The target was a gluconate 2-dehydrogenase subunit 3 family protein from Acidobacteriota.

Target sequence: MQPTLRLNRRAFLQAALTAAAAAGAGVACSRNGSPWRFFTLDQARTLASMVDQIIPPDQDAGAVWAGVVNYIDRQLCGPYQALQETYRYGLGAVDQTSQSNYGKVFADLQSHQQIELLHRLEEGKAPSGAWKQLSSAEFFGYVVDHTMQGFYGDPRHGGNREGVSWKMLNLPYPPIRGRVRSDLSKPRSG

Starting binder: MTEFRRSPRYRRGVLAALRALMQTDEIVTPAELLRQVAEAFARNGVPDPRSFLRFLKDVAIHSPGLSPEEKREIVEAYDEVVRRLERRSE

Here is the predicted structure of the unmutated complex.
């Protein structure tokens, strides 16, 4: 019988958090005169307000300062290009839901209203007809996934500014990349 | 009001869970690792571990350091752990 894969827990989690994606030749997006490659200014503002509630600042940096919006913008022009319409539709639906319930776009809501609306989106109970093509829970899940990637991942992809999350985790550096498993079936050499 | 800061559960809870999981060099199977992550997230008030579990699975399957068989073991472990979590939440 074949041995079951054995992983060093610390090393695996460190490697996952510090995974160097081959940033490679992603699809180039460009907007003249904009700091964003994919997002419009309004879309970026709405997304920033969402991620600000997902990982808000306190005495430590939050997702906005860490560059999570920049991370997502770059990924939509590369490995996540298939999600461009998902984000365009989803951010629009967030603002439509916000306007229907509070009379303002999401970024202009008070913090407690933003939190309340995000909880409704997470539960799939968004009170509006904006969510016909994409469930609000599915879109919120993408935003959380990508916020986690951008906040905890490799800064070379536009997030985790200055390695801020790695400093919070007190990660041993350089990150342990080459030893994510242990194979006890192999003999040790002396 | 320090408890008003409970809104950063995706940072404070995640950081606490990851710090605990990274304190020792425990050798685990993929299923044990993913269950330990889910349990640590639950103990620290993170409402849904599935996004982070998928992140771990996706990084692993794109890793050049694992064989296709090892990647399959990780995907099977992920599917099993998520299936159990979905049964408990429904």
């Amino acid at each position: 019988m074949q041995p079951t894969l054995r992983l060093n827990r610390r090393a695996f989690l460190q490697a996952a958090l510090t995974a160097a994606a081959a940033a490679g030749a992603g699809v180039a997006c460009s907007r003249n005169g904009s700091p964003w490659r994919f997002f419009t200014l309004d879309q970026a503002r709405t997304l920033a307000s969402m991620v600000d509630q997902i990982i808000p600042p306190d005495q430590d940096a939050g997702a906005v300062w860490a560059g999570v919006v920049n991370y997502i913008d770059r990924q939509l022009c590369g490995p996540y290009q298939a999600l461009q319409e998902t984000y365009r539709y989803g951010l629009g639906a967030v603002d439509q839901t916000s306007q229907s319930n509070y009379g303002k776009v999401f970024a202009d809501l008070q913090s407690h209203q933003q939190i309340e609306l995000l909880h409704r989106l997470e539960e799939g109970k968004a009170p509006s007809g904006a969510w016909k093509q994409l469930s609000s829970a599915e879109f919120f899940g993408y935003v959380v996934d990508h916020t986690m990637q951008g906040f905890y991942g490799d800064p070379r992809h536009g997030g985790n500014r200055e390695g801020v999350s790695w400093k919070m985790l007190n990660l041993p550096y350089p990150p342990i990349r080459g030893r994510v498993r242990s194979d006890l079936s192999k003999p040790r050499s002396g | 009001m320090t408890e008003f800061r409970r809104s950063p559960r995706y940072r404070r809870g995640v950081l606490a869970a990851l710090r605990a999981l990274m304190q020792t060099d425990e050798i685990v199977t993929p299923a044990e690792l993913l269950r330990q992550v889910a349990e640590a997230f639950a103990r620290n008030g993170v409402p849904d571990p599935r996004s982070f579990l998928r992140f771990l699975k996706d990084v692993a399957i794109h890793s050049p350091g694992l064989s296709p068989e090892e990647k399959r073991e990780i995907v099977e472990a992920y599917d099993e752990v998520v299936r159990r979590l979905e049964r408990r939440s429904e």

Every structure and binding effect described here was computed, not measured.

## Variant 1

With p.Tyr10Phe, p.Met22Trp and p.Phe55Leu applied, contact with the target was predicted to weaken. In the starting design, binder Tyr10 in helix 1 lay against target Ile54, Val144 and Met148, while Met22 touched target Arg10, Leu13, Gln14 and Leu171. Binder Phe55 in helix 3 covered target Ala16, Leu17 and Gln149. The variant gave no reliable complex, so a lost hydroxyl, a bulky indole and a smaller hydrophobic side chain all remained suspects.

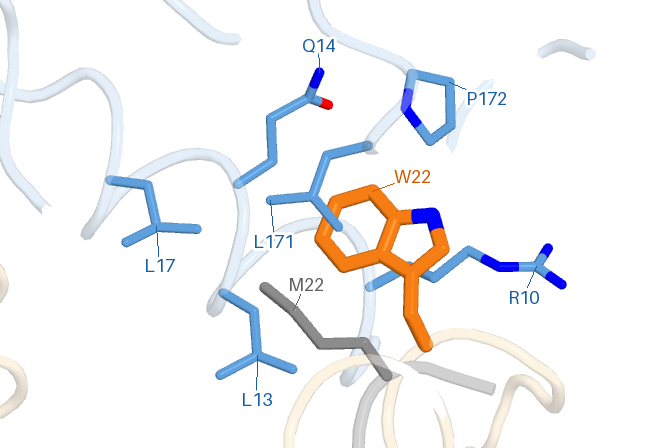
Position 22 with p.Met22Trp near target Arg10, Leu13, Gln14 and Leu171, with the old side chain gray, the new one orange and target residues blue. These views use one predicted model apiece and draw its polar contacts as dashes; the discussion ignores those that don't recur across predictions.

## Variant 2

As for p.Ala20Glu, p.Val37Ile and p.Arg54Ala, the binder ended up binding worse in the prediction. Binder Ala20 had made no lasting contact and Val37 had only grazed target Leu13, but Arg54 in helix 3 had formed a salt bridge with target Asp145. Alanine cannot replace that charge, a plausible cost, although the new pose was too uncertain to check.

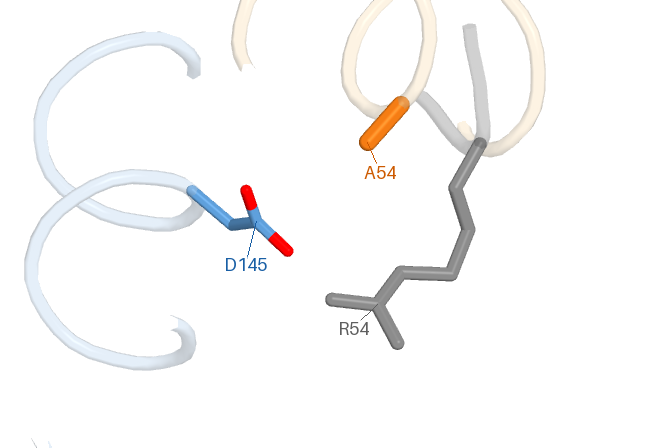
The p.Arg54Ala edit beside target Asp145.

## Variant 3

The variant with p.Tyr10Phe, p.Arg11Tyr and p.Phe52Asp showed greatly reduced predicted binding. Binder Arg11, in helix 1 beside Tyr10, had paired with target Asp58, hydrogen-bonded to the backbone of Pro56, Asp60 and Ala61, and rested on Ile55 and Phe151. Tyrosine lacks the charge and multiple donors for that job. Aspartate also put a charge where binder Phe52 had met the greasy target Leu17. Either could have hurt, but no dependable pose emerged.

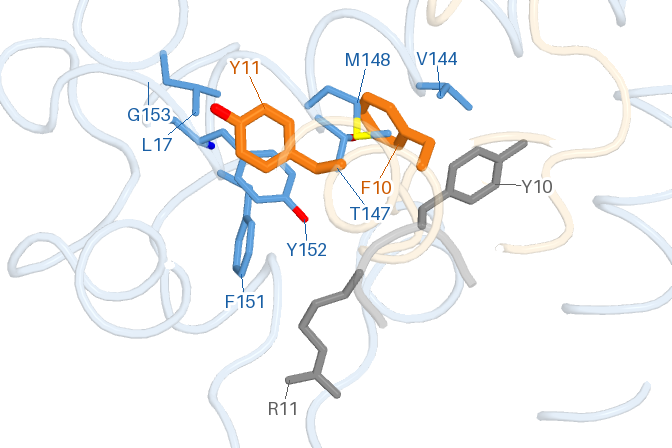
The p.Arg11Tyr and p.Tyr10Phe edits laid onto the earlier pose, near target Val144, Met148, Phe151 and Tyr152.

## Variant 4

When p.Leu21Tyr, p.Ala60Arg and p.Glu70Gln were applied, modelled contact weakened sharply. Binder Leu21 had nestled against target Arg9 and Leu13, Ala60 against target Phe12, and Glu70 in helix 4 had paired with target Arg181. The model could not place this variant with confidence. Larger, more polar residues may have crowded the first two sites, and glutamine removed the charge at the third.

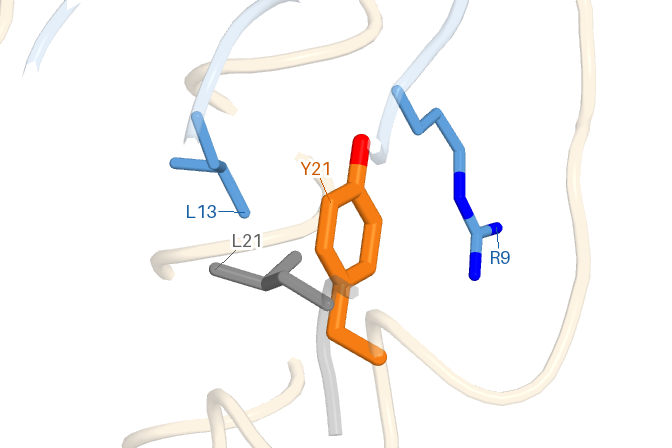
The p.Leu21Tyr edit next to target Arg9 and Leu13.

## Variant 5

With p.Arg12Asn, p.Leu15Ile and p.Val59Gly, the binder ended up with much better predicted binding. All three edits were carried forward into a new running best.

Locally, each gave something up. Binder Asn12 merely brushed target Asp58, where arginine had made a salt bridge. Ile15 kept target Met168 and Leu169 but left Tyr152, and Gly59 hardly reached target Ala16. However, binder Phe52 and Phe55 now met target Tyr152, and Phe55 also reached Gly153. Trimming side chains perhaps let helix 3 settle differently, though no single edit could be credited.

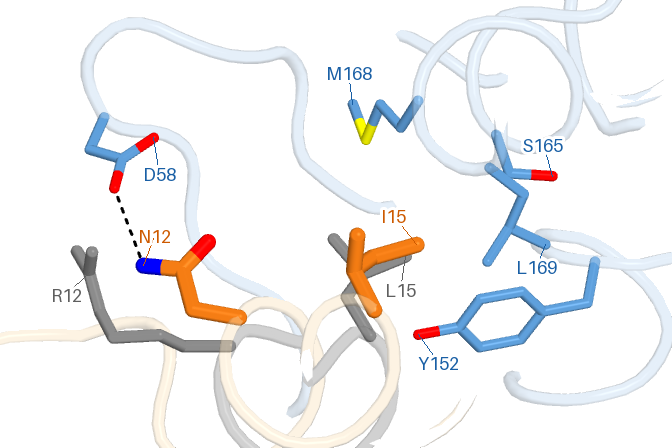
The p.Leu15Ile and p.Arg12Asn edits with target Asp58, Tyr152, Met168 and Leu169.

## Variant 6

The p.Thr24Asp and p.Arg83Ala variant showed essentially unchanged predicted binding, and the running best stayed. In the binder loop after helix 1, Thr24 had hydrogen-bonded to target Arg9, and aspartate made a salt bridge there instead. An exposed ion pair must compete with water, which may explain the even trade. Binder position 83 had no lasting contact either way.

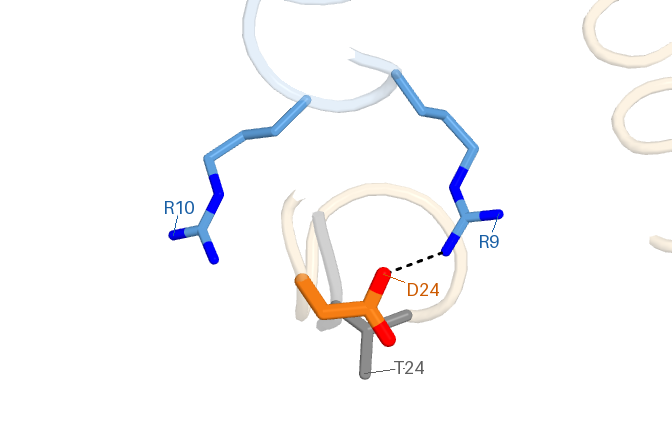
The p.Thr24Asp edit beside target Arg9 and Arg10.

## Variant 7

With p.Arg11Tyr, p.Arg54Ser and p.Glu70Lys applied, computed contact became far weaker. Binder Tyr11 touched only target Ile54, abandoning the arginine's whole network around Asp58. Ser54 lost the bridge to target Asp145, and Lys70 kept target Leu5 but lost Arg181. Removing complementary charges across the interface probably explained the drop, though their shares could not be separated.

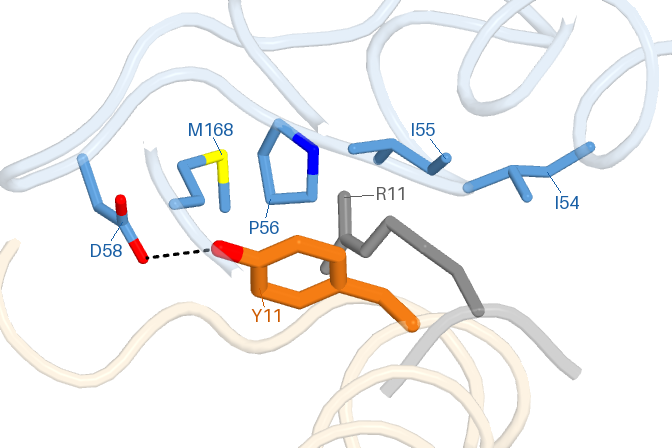
The p.Arg11Tyr edit near target Ile54, Ile55, Pro56 and Asp58, with the old binder laid onto the new pose.

## Variant 8

As for p.Phe4Asn and p.Leu66Pro, the binder was expected to bind about as well as the running best, and neither edit was kept. Binder Phe4 had covered target Ile115, Leu118 and His119, whereas asparagine just skimmed Ile115. Binder position 66 exchanged target Val180 for Leu184. These loop contacts seemed dispensable, although new contacts from binder Tyr10 and Asp25 may have compensated.

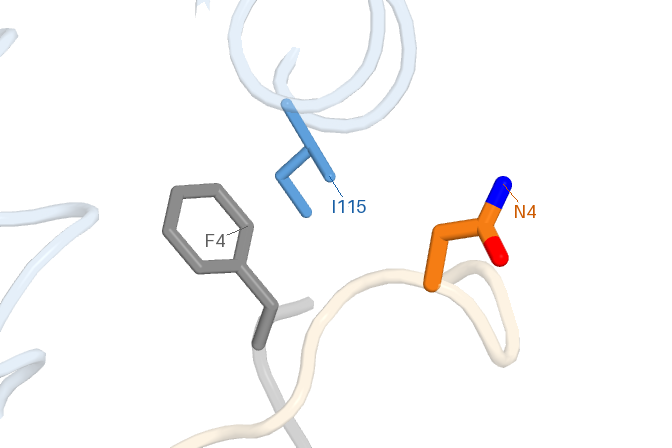
The p.Phe4Asn edit near target Ile115, with the old binder laid onto the new pose.

## Variant 9

The p.Glu26Gln and p.His62Phe variant showed reduced predicted binding. Binder position 26 kept its main-chain bond to target Arg9, but its salt bridge with that residue became a neutral hydrogen bond. In helix 3, binder His62 had rested on target Ala22, while phenylalanine scarcely reached Ala20. Either the lost charge or the looser fit could have been responsible.

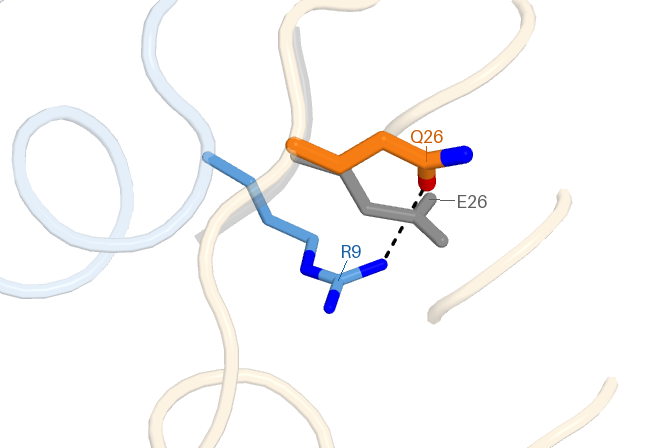
The p.Glu26Gln edit beside target Arg9.

## Variant 10

When p.Thr24Asp, p.Ile27Glu and p.Val28Leu were applied, modelled contact persisted about unchanged, so the running best stood. Binder Asp24 kept only a backbone bond with target Arg9. Glu27 left target Arg6, stayed on Asn8 and hydrogen-bonded to Ser182. Leu28 retained the main-chain pairing with target Leu7 and added contact with Arg9. The loop's reliance on backbone bonds probably made these side chains forgiving.

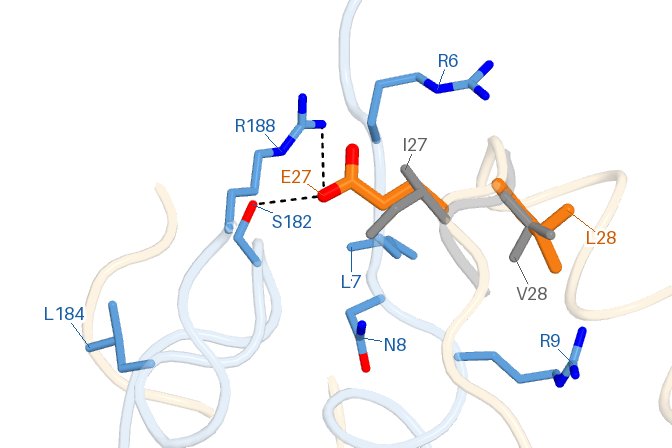
The p.Ile27Glu and p.Val28Leu edits with target Arg6, Leu7, Asn8, Arg9 and Ser182.

## Variant 11

With p.Ser7His, p.Asn12Glu and p.Phe55Trp, the binder ended up binding far worse in the model. Binder His7 lost a marginal touch on target Pro56, and Glu12 put a negative charge close to target Asp58. Trp55 kept the phenylalanine's partners and added target Met148. Repulsion at position 12 was the most visible problem, but strain from the larger ring could not be excluded.

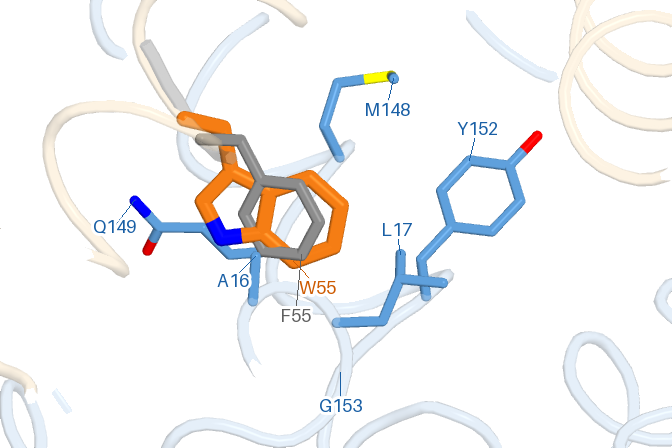
The p.Phe55Trp edit among target Leu17, Met148, Gln149, Tyr152 and Gly153.

## Variant 12

The p.Pro8Phe and p.Phe52Met variant showed improved predicted binding and became the running best. Binder Pro8 had sat on target Pro56 and Asp58, whereas phenylalanine reached Ile54, Leu118, His119 and Phe140. That was partly an exchange, since binder Phe4 withdrew from much of the same patch. Met52 kept target Tyr152 and traded Leu17 for Met148, while binder Tyr10 gained target Ile54 and Val144. Flexible methionine may have suited this hydrophobic surface, but neither edit was tested alone.

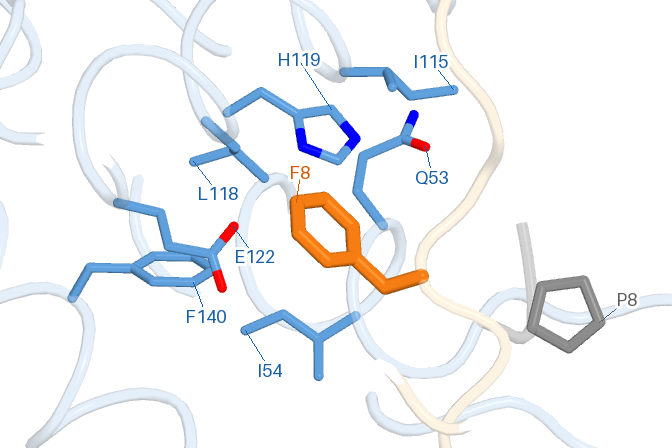
The p.Pro8Phe edit near target Ile54, Leu118, His119 and Phe140, with the old binder laid onto the new pose.

## Variant 13

Once p.Arg5Leu, p.Asp25Tyr and p.Leu33Trp were applied, predicted contact weakened greatly. Binder Arg5 had formed salt bridges with target Glu116 and Glu123, and Asp25 with target Arg10. Binder Leu33 in helix 2 had fitted among target Leu7, Arg9, Phe12 and Leu13. No trustworthy pose remained, so lost charges and overcrowding by tryptophan were both only possibilities.

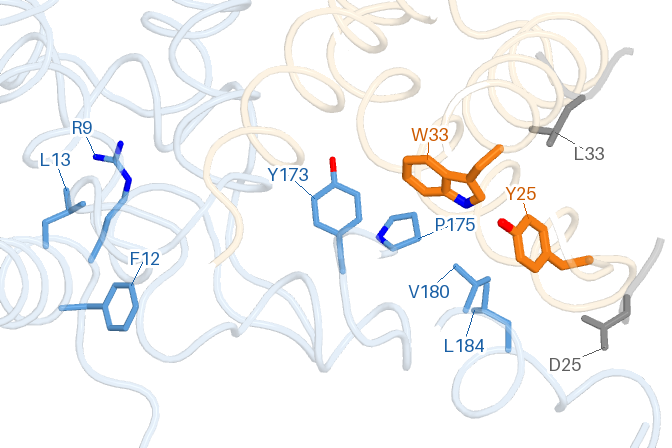
The p.Asp25Tyr and p.Leu33Trp edits, with target residues including Arg9, Phe12 and Leu13.

## Variant 14

As for p.Arg11Pro and p.Ile27Met, the binder was predicted to bind worse. Binder Pro11 touched target Ile55 and Pro56 but lost the arginine's salt bridge and hydrogen bonds, and proline also tends to disturb helices. Met27 kept its old partners and extended to target Ser185, Lys186 and Pro187. That extra surface apparently could not offset the loss at position 11.

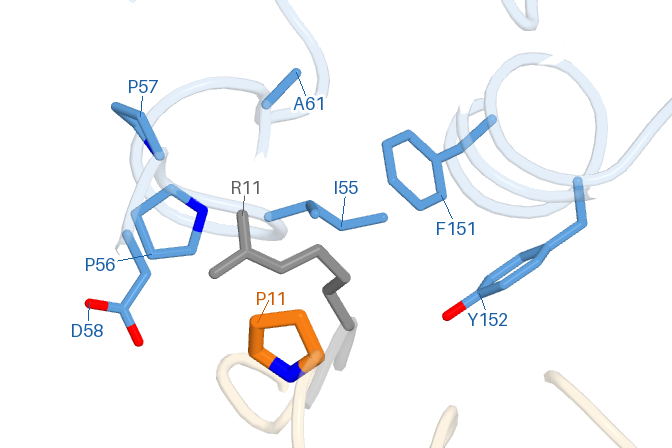
The p.Arg11Pro edit near target Ile55, Pro56, Asp58 and Phe151.

## Variant 15

The variant carrying p.Phe4Leu, p.Phe8Thr and p.Glu73Arg showed improved computed binding, and it replaced the running best. Binder Leu4 lost contact with target His112, and Thr8 left the phenylalanine's hydrophobic patch for target Pro56. In helix 4, Arg73 stayed against target Leu5 but hydrogen-bonded to Gln2 instead of the Leu5 backbone. Binder Ile74 gained target Phe12. These contacts did not clearly explain the gain, but they suggested that an aromatic residue at position 8 was unnecessary.

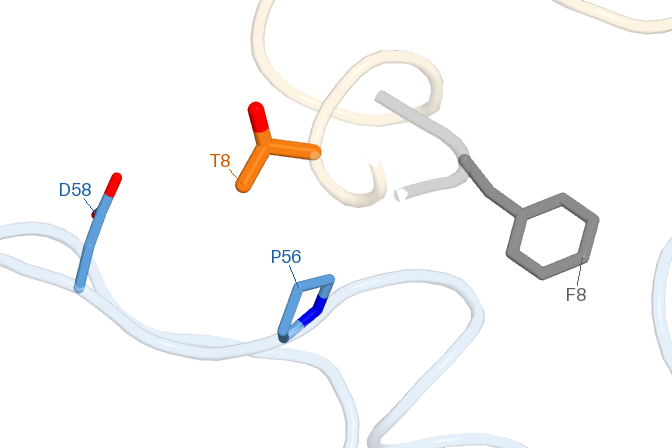
The p.Phe8Thr edit near target Pro56 and Asp58, with the old binder laid onto the new pose.

## Variant 16

With p.Thr2Ser and p.Met22Leu applied, modelled contact weakened. Binder position 2 stayed clear of the target, which pointed toward position 22. Leucine there kept target Arg10 and Leu13, but exchanged Leu17 and Leu171 for Leu169. Long, unbranched methionine probably spanned these target leucines better.

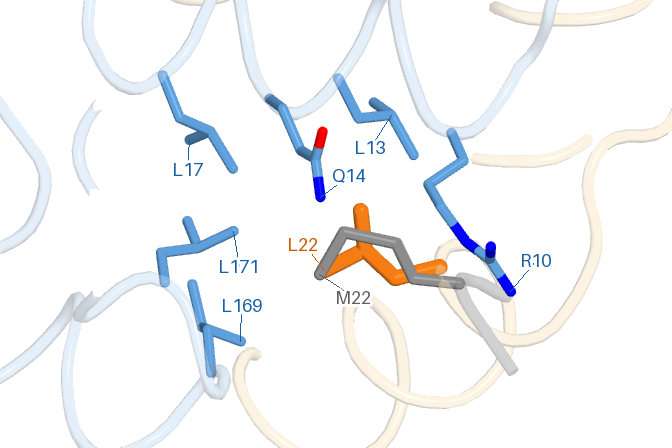
The p.Met22Leu edit among target Arg10, Leu13, Leu17, Leu169 and Leu171.

## Variant 17

As for p.Asp25Phe and p.Ala60Glu, the binder ended up with far worse predicted binding. Binder Asp25 had paired with target Arg10, and Ala60 had lain against target Phe12. The variant could not be positioned reliably, but it removed a matched charge and introduced another beside a hydrophobic ring, and either could have been costly.

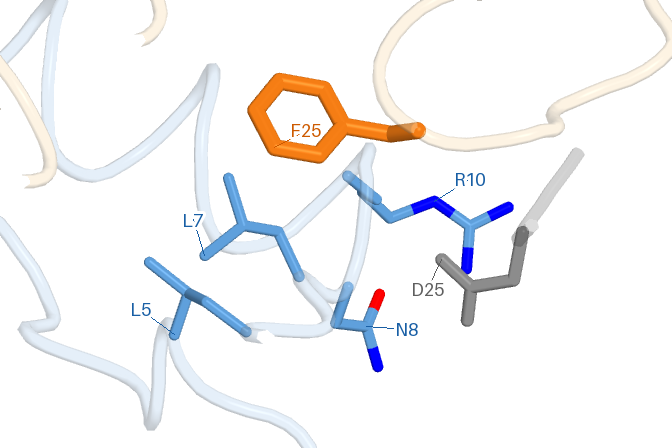
The p.Asp25Phe edit laid onto the earlier pose, near target Leu5, Leu7, Asn8 and Arg10.

## The overall best and what the predictions favored

The overall best was variant 15, with a confidently modelled interface and far better predicted binding than the start. Its net edits were p.Phe4Leu, p.Pro8Thr, p.Arg12Asn, p.Leu15Ile, p.Phe52Met, p.Val59Gly and p.Glu73Arg.

Final binder: MTELRRSTRYRNGVIAALRALMQTDEIVTPAELLRQVAEAFARNGVPDPRSMLRFLKDGAIHSPGLSPEEKRRIVEAYDEVVRRLERRSE

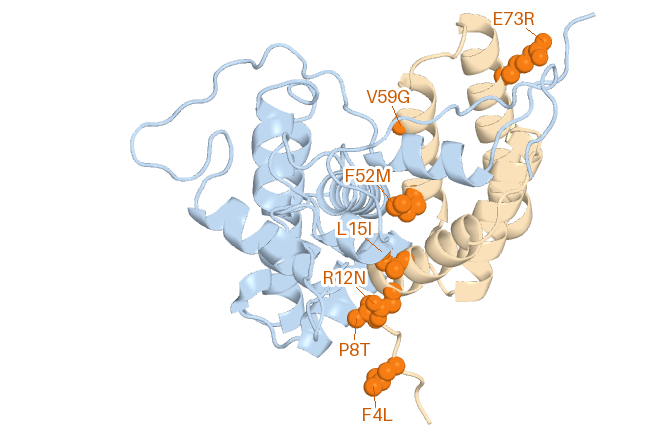
The whole final complex, with the target pale blue, the binder pale orange and side chains that differ from the start as orange spheres.

The predictions favored arginine at binder position 11, facing target Asp58 and the nearby backbone. They also favored keeping binder Arg54 opposite target Asp145, and acidic binder residues 25 and 26 opposite target Arg10 and Arg9. Main-chain bonds from binder positions 26 and 28 held target Arg9 and Leu7.

Between these polar anchors, the models preferred fitted hydrophobic side chains. Binder Tyr10, Ile15, Met52 and Phe55 covered the surface around target Met148, Tyr152, Met168 and Leu169. Binder Leu21, Met22, Leu33 and Ala60 met the target's early helix around Phe12, Leu13 and Leu17. Binder positions 4, 24, 27 and 28 looked more tolerant.

Since edits came in groups, the cautions remained inferences. The predictions argued against removing the anchoring charges, placing an acid at binder position 12 near target Asp58, putting charges at binder positions 52 or 60, and forcing larger rings into positions 21, 22, 33 or 55.